# Shaping a minibinder against YchJ

This site on the UPF0225 protein YchJ mixes aromatic and aliphatic side chains with glutamates, an arginine and exposed backbone. A binder has to cover the oily surface without stranding polar groups that would otherwise bond with water.

Target sequence: MSQLCPCGSAVEYSLCCHPYVSGEKVAPDPEHLMRSRYCAFVMQDADYLIKTWHPSCGAAALRAELMAGFAHTEWLGLTVFEHCWQDADNIGFVSFVARFTEGGKTGAIIERSRFLKENGQWYYIDGTRPQFGRNDPCPCGSGKKFKKCCGQ

Starting minibinder, 89 residues: MDEVERRIIRRLRRLDIRFVRLILRLIRRFRRIFENIWFSRMDFRVILAYLISKYRDTFNADQQRILREILREVYERYQERRRRRRRRR

Predicted starting complex, target first:
Amino acid sequence: MSQLCPCGSAVEYSLCCHPYVSGEKVAPDPEHLMRSRYCAFVMQDADYLIKTWHPSCGAAALRAELMAGFAHTEWLGLTVFEHCWQDADNIGFVSFVARFTEGGKTGAIIERSRFLKENGQWYYIDGTRPQFGRNDPCPCGSGKKFKKCCGQ
Amino acid sequence: MDEVERRIIRRLRRLDIRFVRLILRLIRRFRRIFENIWFSRMDFRVILAYLISKYRDTFNADQQRILREILREVYERYQERRRRRRRRR
């Protein structure tokens, strides 16, 4: 059980995201929420994803499609490269790269996710795709240029 | 015909008509979902992987790649339309 957390924090899963995914604790900020939601994809936990979606998203209706699709994507890692929120704010942002494989081919998901706090709890609401120049440093932290790394 | 569908048809005119018809059928089946539900790019990745696996025997590798590209573009266009509407609330 001394596996490192899939979210890339370099902390053991049981001490990092598991308390949130299990329901023992509520994620205290947008970054903890994003990392735990990533772990829910790795653990194929659609119910944690649904629980942490803002109800206005209507995304609970996708439960069956998520359950059918989890096994077809293998997640390779998460890099959180930007976040913006204050304790008193009800809106926060987390930008990340999530790397994956499907059928032996690798890819990357890049999103700047927006989170809303309601009744003391953070929820995922929506996101945009950040733009990178082909010669920019890759946001995953590899040291490679974007085009030669996550921009493929 | 929806504007998203029209743009896709214009870009696909040179492809096999049976393949284009199936793409349009898929878009129409998910139109209600894409217009009314916001879900993350990670969620979409998972759903896309399921869709591709479901049609693996119907499409060759090049067609599967094209299908992924088209469905990703459709997702981005519909979700951007949805996101713009939410900003106006």

All structures and binding effects here are predicted by computation, not measured. Each design makes substitutions in the parent sequence, the best binder so far.

## 1. Tyr50→Gln and Arg68→Asn

Binder Tyr50 lies against target Ala68 and Gly69, while Arg68 forms a salt bridge with target Glu102. The design scores far below the parent sequence and has no reliable binding pose. Losing either interaction could be responsible.

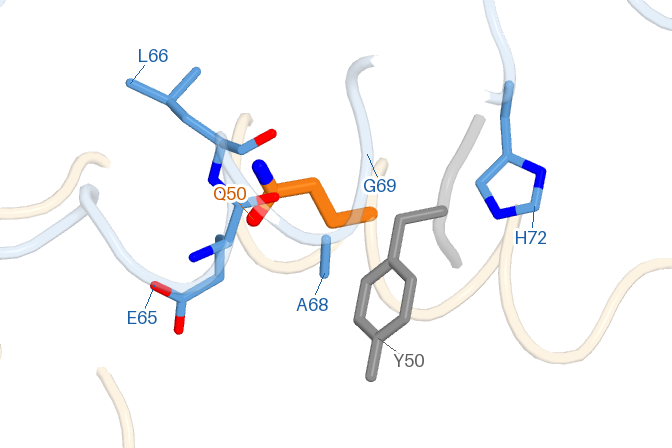
Tyr50→Gln overlaid on the parent's pose, with the old side chain gray, the new one orange, and target residues, including Ala68 and Gly69, blue. Dashes in these pictures mark polar contacts in a single prediction; the description keeps to bonds found in a majority of the models.

## 2. Tyr50→Gly

This substitution removes the ring covering target Ala68 and Gly69. Predicted affinity falls. Glycine only grazes that helix, and binder Trp38 loses hydrogen bonds to target Cys57 and Tyr124, suggesting that the loosening spreads.

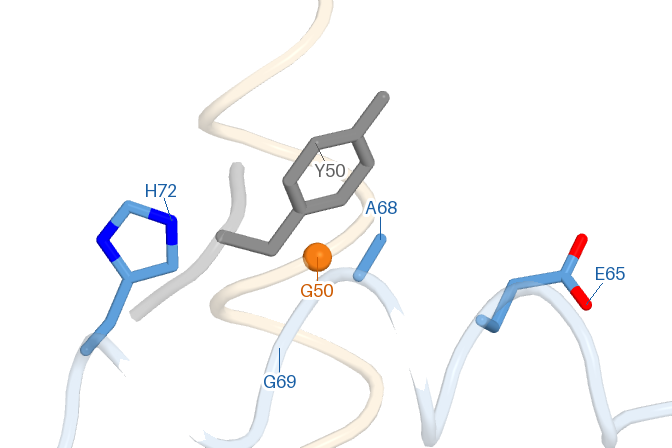
Tyr50→Gly beside target Glu65, Ala68, Gly69 and His72.

## 3. Arg41→Lys, Val46→Ala and Arg68→Leu

Binder Arg41 and Arg68 pair with target Glu111 and Glu102, respectively, and Val46 nestles among target Phe41, Leu66, Gly69 and Phe70. Predicted affinity drops sharply, leaving the pose uncertain. Alanine may leave a cavity, though the substitutions cannot be judged separately.

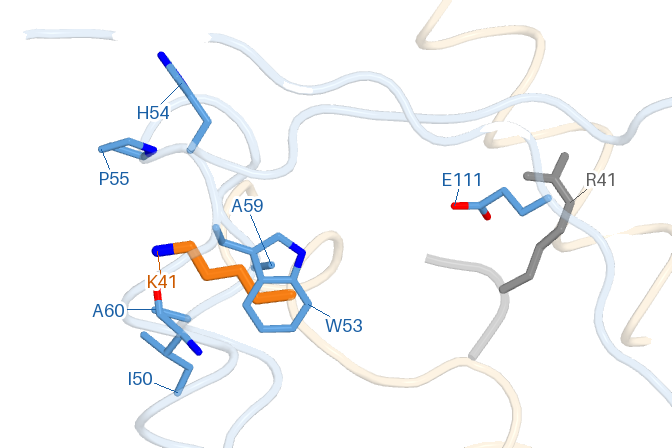
Arg41→Lys overlaid on the parent's pose, with target Trp53, His54 and Glu111.

## 4. Arg45→Met and Arg68→Leu

Both arginines form salt bridges with target Glu102, and Arg45 also touches target Thr73, Trp75, Phe100 and Ile109. The pair is predicted to destabilize the complex. Met45 retains only Phe100 and Ile109, and Leu68 has no lasting contact. These losses apparently outweigh a new bridge from binder Arg29 to target Glu65.

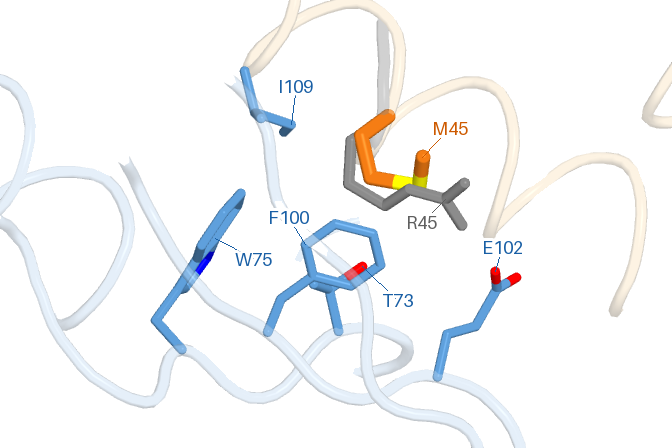
Arg45→Met near target Trp75, Phe100, Glu102 and Ile109.

## 5. Arg41→Leu, Met42→Leu and Arg89→His

Binder Arg41 pairs with target Glu111, and Arg89 sits near the like-charged target Arg114. Met42 fills a pocket of target Tyr38, Phe41, Trp75, Phe96, Ala98 and Ile109. This design scores far below its parent, with no dependable pose. The lost salt bridge or a poor fit of branched leucine in the pocket might explain it.

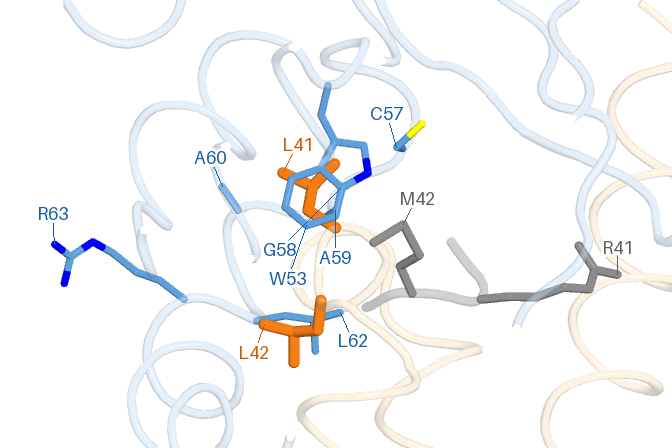
Met42→Leu and Arg41→Leu overlaid on the parent's pose, with target Trp53, Cys57 and Leu62.

## 6. Ser40→Asn

Ser40, in the binder loop before helix 3, rests against target Tyr124. Predicted affinity falls steeply, and the binder cannot be placed with confidence. The larger amide may not fit this turn.

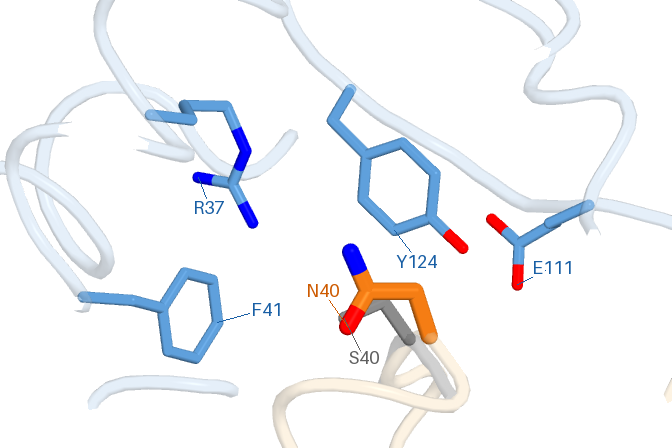
Ser40→Asn near target Arg37, Phe41, Glu111 and Tyr124.

## 7. Ile33→Trp

Ile33, on binder helix 2, just brushes target Leu62. Tryptophan is predicted to destabilize the complex greatly, and no clear pose emerges. So light a contact hardly explains this, but the bulky ring may disturb the binder's own packing.

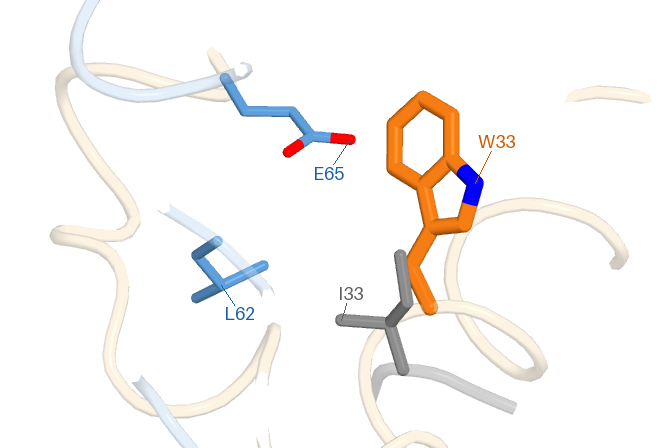
Ile33→Trp overlaid on the parent's pose, beside target Leu62 and Glu65.

## 8. Val46→Thr

Binder Val46 sits against target Phe41, Leu66, Gly69 and Phe70, and threonine swaps one of its methyls for a hydroxyl. The design scores far below the parent sequence, without a settled pose. Since the shapes are similar, the likely cost is burying a polar group among nonpolar neighbors.

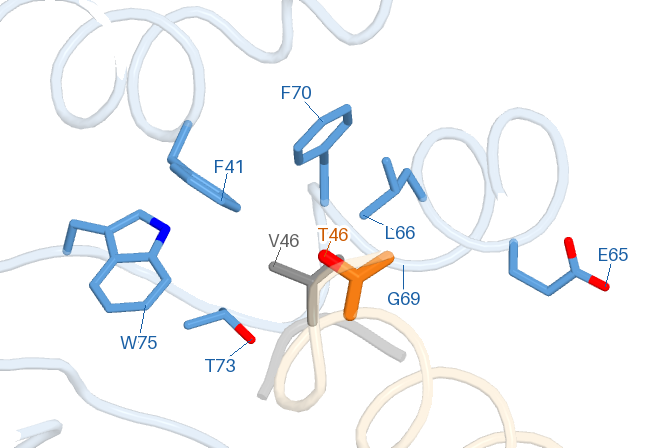
Val46→Thr overlaid on the parent's pose, among target Phe41, Leu66 and Phe70.

## 9. Arg45→Glu

Binder Arg45 pairs with target Glu102 and lies along Thr73, Trp75, Phe100 and Ile109. With the charge reversed, predicted affinity rises, and this becomes the parent sequence. Glu45 keeps only Phe100 and Ile109, while binder Arg41 gains contact with target Ile109. The salt bridge at position 45 seems dispensable, but the contacts do not explain the gain.

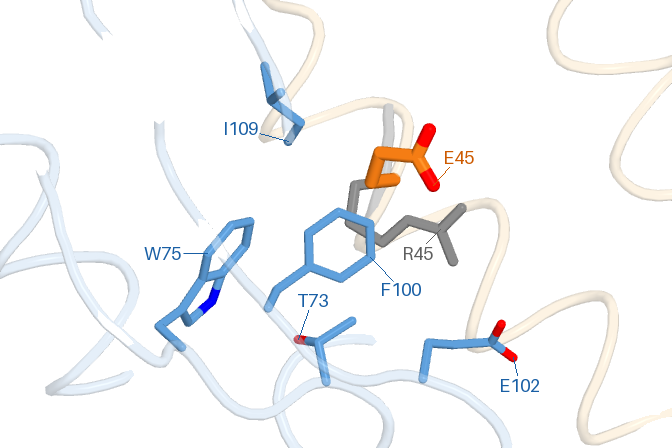
Arg45→Glu near target Phe100, Glu102 and Ile109.

## 10. Val46→Ala, Ile47→Ala and Ala49→Thr

On binder helix 3, Val46 occupies its hydrophobic patch, Ile47 meets target Leu62 and Glu65, and Ala49 meets target His72 and Glu102. Predicted affinity plunges, and the pose is unresolved. Lost nonpolar packing or crowding at position 49 could each contribute.

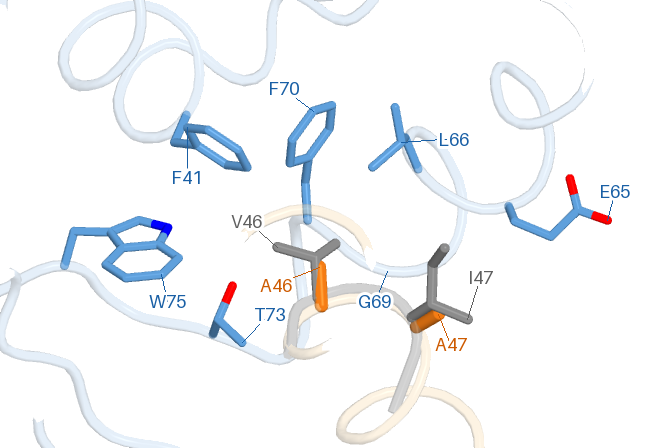
Val46→Ala and Ile47→Ala overlaid on the parent's pose, with target Phe41, Glu65, Leu66 and Phe70.

## 11. Arg56→Leu

Binder Arg56, further along helix 3, scarcely reaches target Gly103. The design scores far below its parent and yields no trustworthy pose. The interface contacts offer no explanation.

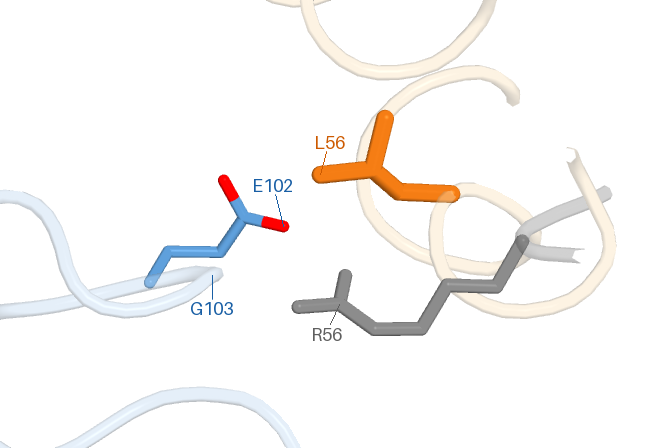
Arg56→Leu overlaid on the parent's pose, near target Glu102 and Gly103.

## 12. Glu45→Lys

Binder Glu45 leans on target Phe100 and Ile109. Predicted affinity is essentially unchanged, so glutamate stays. Lysine keeps those contacts and adds packing with target Trp75, a hydrogen bond to Thr73 and a salt bridge to Glu102. With opposite charges faring alike, the shared packing may matter more than charge.

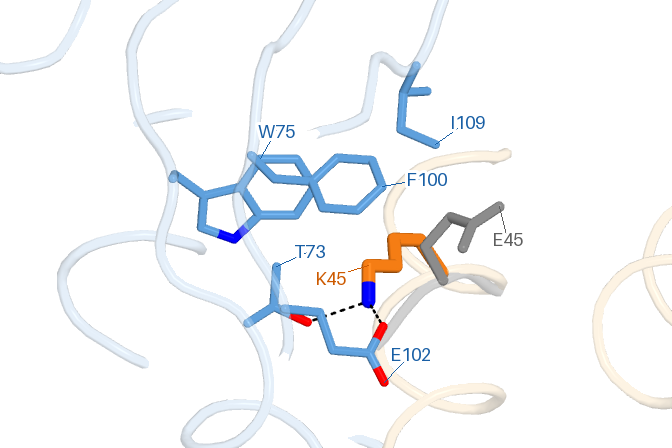
Glu45→Lys among target Thr73, Trp75, Phe100, Glu102 and Ile109.

## 13. Ala49→Val and Arg83→Pro

Binder Ala49 touches target His72 and Glu102, while Arg83 contacts target Thr128 and hydrogen-bonds to the Gly127 backbone. Together the substitutions are predicted to destabilize the complex severely, with no credible pose. Valine may crowd its neighbors, and proline cannot donate that hydrogen bond.

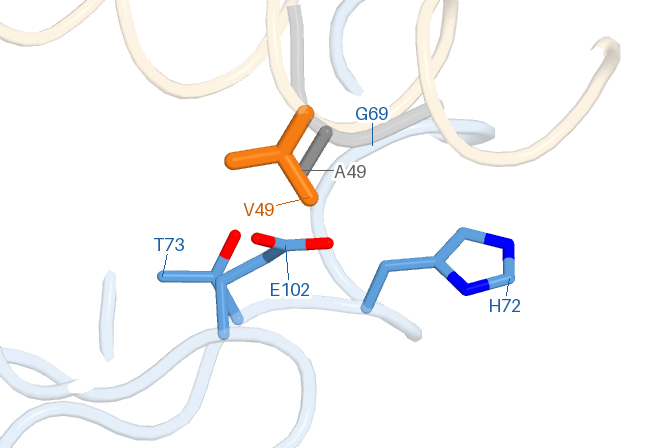
Ala49→Val beside target Gly69, His72, Thr73 and Glu102.

## 14. Ile33→Met, Arg41→Pro and Tyr50→Gly

Binder Ile33 skims target Leu62, and Tyr50 covers target Ala68, Gly69 and His72. Arg41 touches target Ile109 and makes a backbone hydrogen bond to Glu111, but lies near the positive target Arg129. The design scores above the parent sequence, and all three substitutions carry forward.

Pro41 fits against target Ile109 and Glu111, binder Trp38 regains a hydrogen bond to target Tyr124, and Met33 and Gly50 make only glancing contact. Proline may relieve repulsion and steady the start of helix 3, but its effect is not isolated. Tyr50→Gly alone lowered predicted affinity, so here it may merely be tolerated.

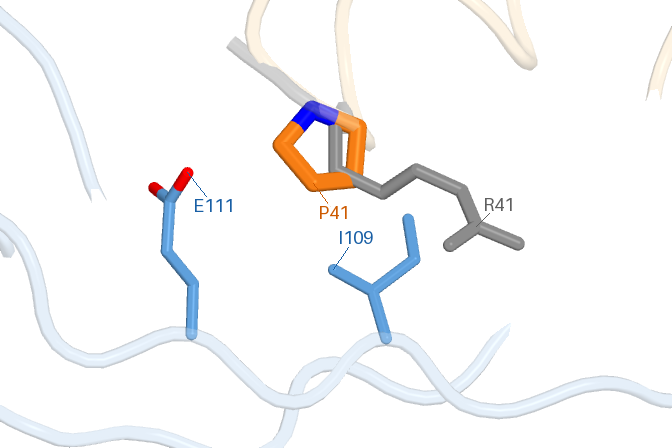
Arg41→Pro beside target Ile109 and Glu111.

## 15. Asp43→Ala and Gln79→Tyr

Binder Asp43 lies against target Phe41, Trp53 and Leu66, whereas Gln79, on helix 4, has no regular partner. Predicted affinity rises, giving a new parent sequence.

Ala43 still meets both aromatic rings. Tyr79 stretches along target Gly127, Thr128 and Arg129, hydrogen-bonding to the backbone of the first two and to Glu111. Binder Glu76 also pairs with target Arg129. Removing a charge from an oily patch and extending the interface could both help.

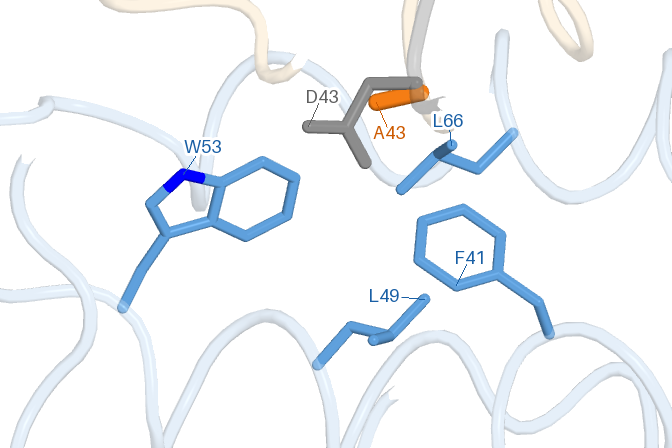
Asp43→Ala among target Phe41, Leu49, Trp53 and Leu66.

## 16. Pro41→Glu and Arg84→Asp

Binder Pro41 contacts target Ile109, Glu111 and Arg129, while binder Arg84 makes no persistent contact. The design scores below its parent. Glu41 bridges to Arg129 but approaches the negative Glu111, so repulsion may outweigh attraction. Asp84 finds no steady partner, though it could act indirectly.

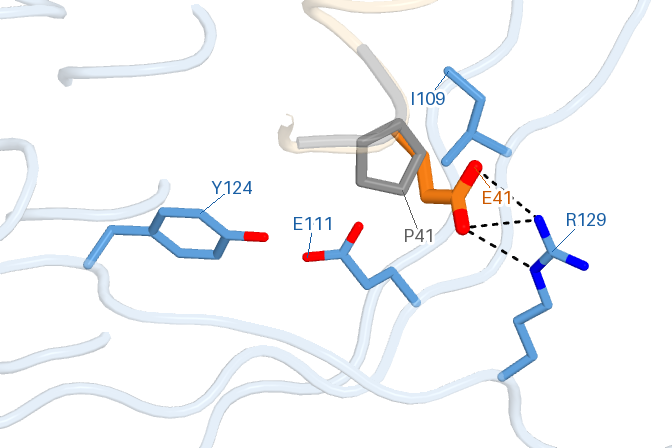
Pro41→Glu near target Ile109, Glu111, Tyr124 and Arg129.

## 17. Arg11→Leu and Phe39→Ile

Arg11, on binder helix 1, lies outside the interface, and Phe39 touches target Leu62. The design scores about level with the parent sequence, which is kept. Leu11 remains uninvolved and Ile39 still reaches Leu62, suggesting that this contact needs no aromatic ring.

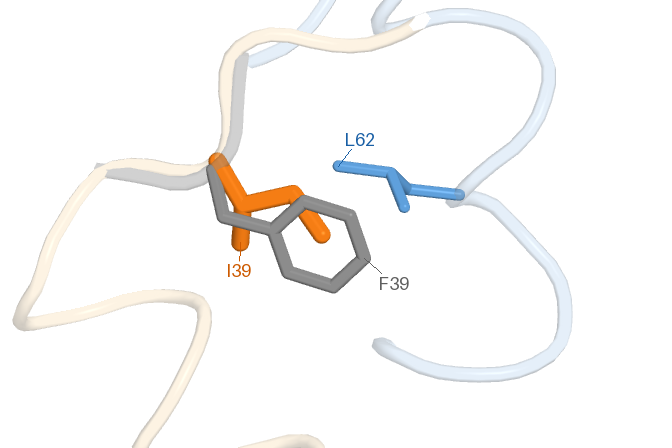
Phe39→Ile beside target Leu62.

## 18. Ala61→Glu

Ala61, on binder helix 4, has no consistent target contact. Predicted affinity holds about steady, and alanine is retained. Glutamate gains no partner either, probably because it faces solvent.

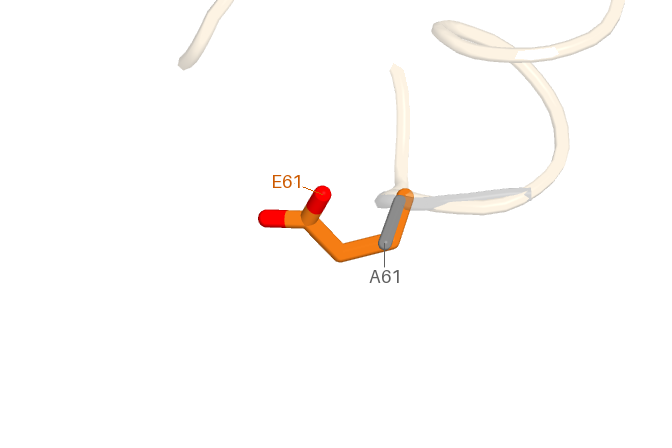
Ala61→Glu, with no target residue close enough to draw.

## What the predictions favor

Design 15 is the best overall, scoring far above the start with a confidently modelled interface. It carries Ile33→Met, Arg41→Pro, Asp43→Ala, Arg45→Glu, Tyr50→Gly and Gln79→Tyr.

Final sequence: MDEVERRIIRRLRRLDIRFVRLILRLIRRFRRMFENIWFSPMAFEVILAGLISKYRDTFNADQQRILREILREVYERYYERRRRRRRRR

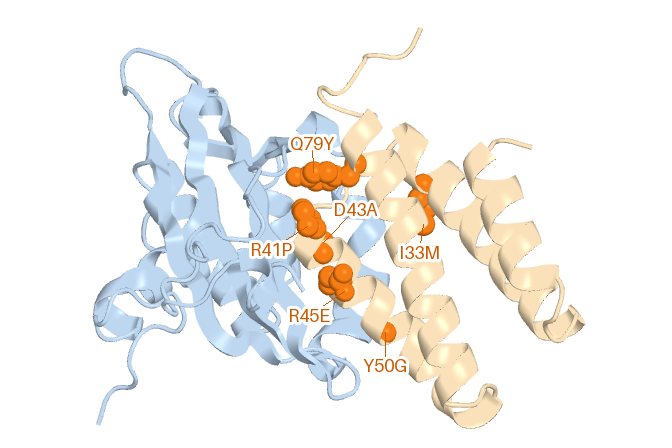
The final complex, with the target pale blue, the binder pale orange and side chains that differ from the start as orange spheres.

The predictions favor a nonpolar face on binder helix 3: Met42 in the aromatic pocket, Val46 against target Phe41 and Phe70, and Ile47 against target Leu62. Binder position 45 covers target Phe100 and Ile109, with glutamate or lysine preferred to arginine. In the preceding loop, Trp38 hydrogen-bonds to target Cys57 and Tyr124, and position 39 accepts phenylalanine or isoleucine.

Binder Pro41, a small uncharged Ala43 and a hydrogen-bonding Tyr79 are also favored, though each is supported only in combination. Around this core, binder Arg29, Arg68 and Arg72 pair with target glutamates, and binder Glu76 with target Arg129.

The clearest things to avoid in the binder are a hydroxyl at 46, asparagine at 40, tryptophan at 33 and leucine at 56. Removing the Tyr50 ring on its own is also disfavored. Shrinking Val46, enlarging Ala49 and replacing Arg68 look risky too, though that evidence comes only from combined substitutions.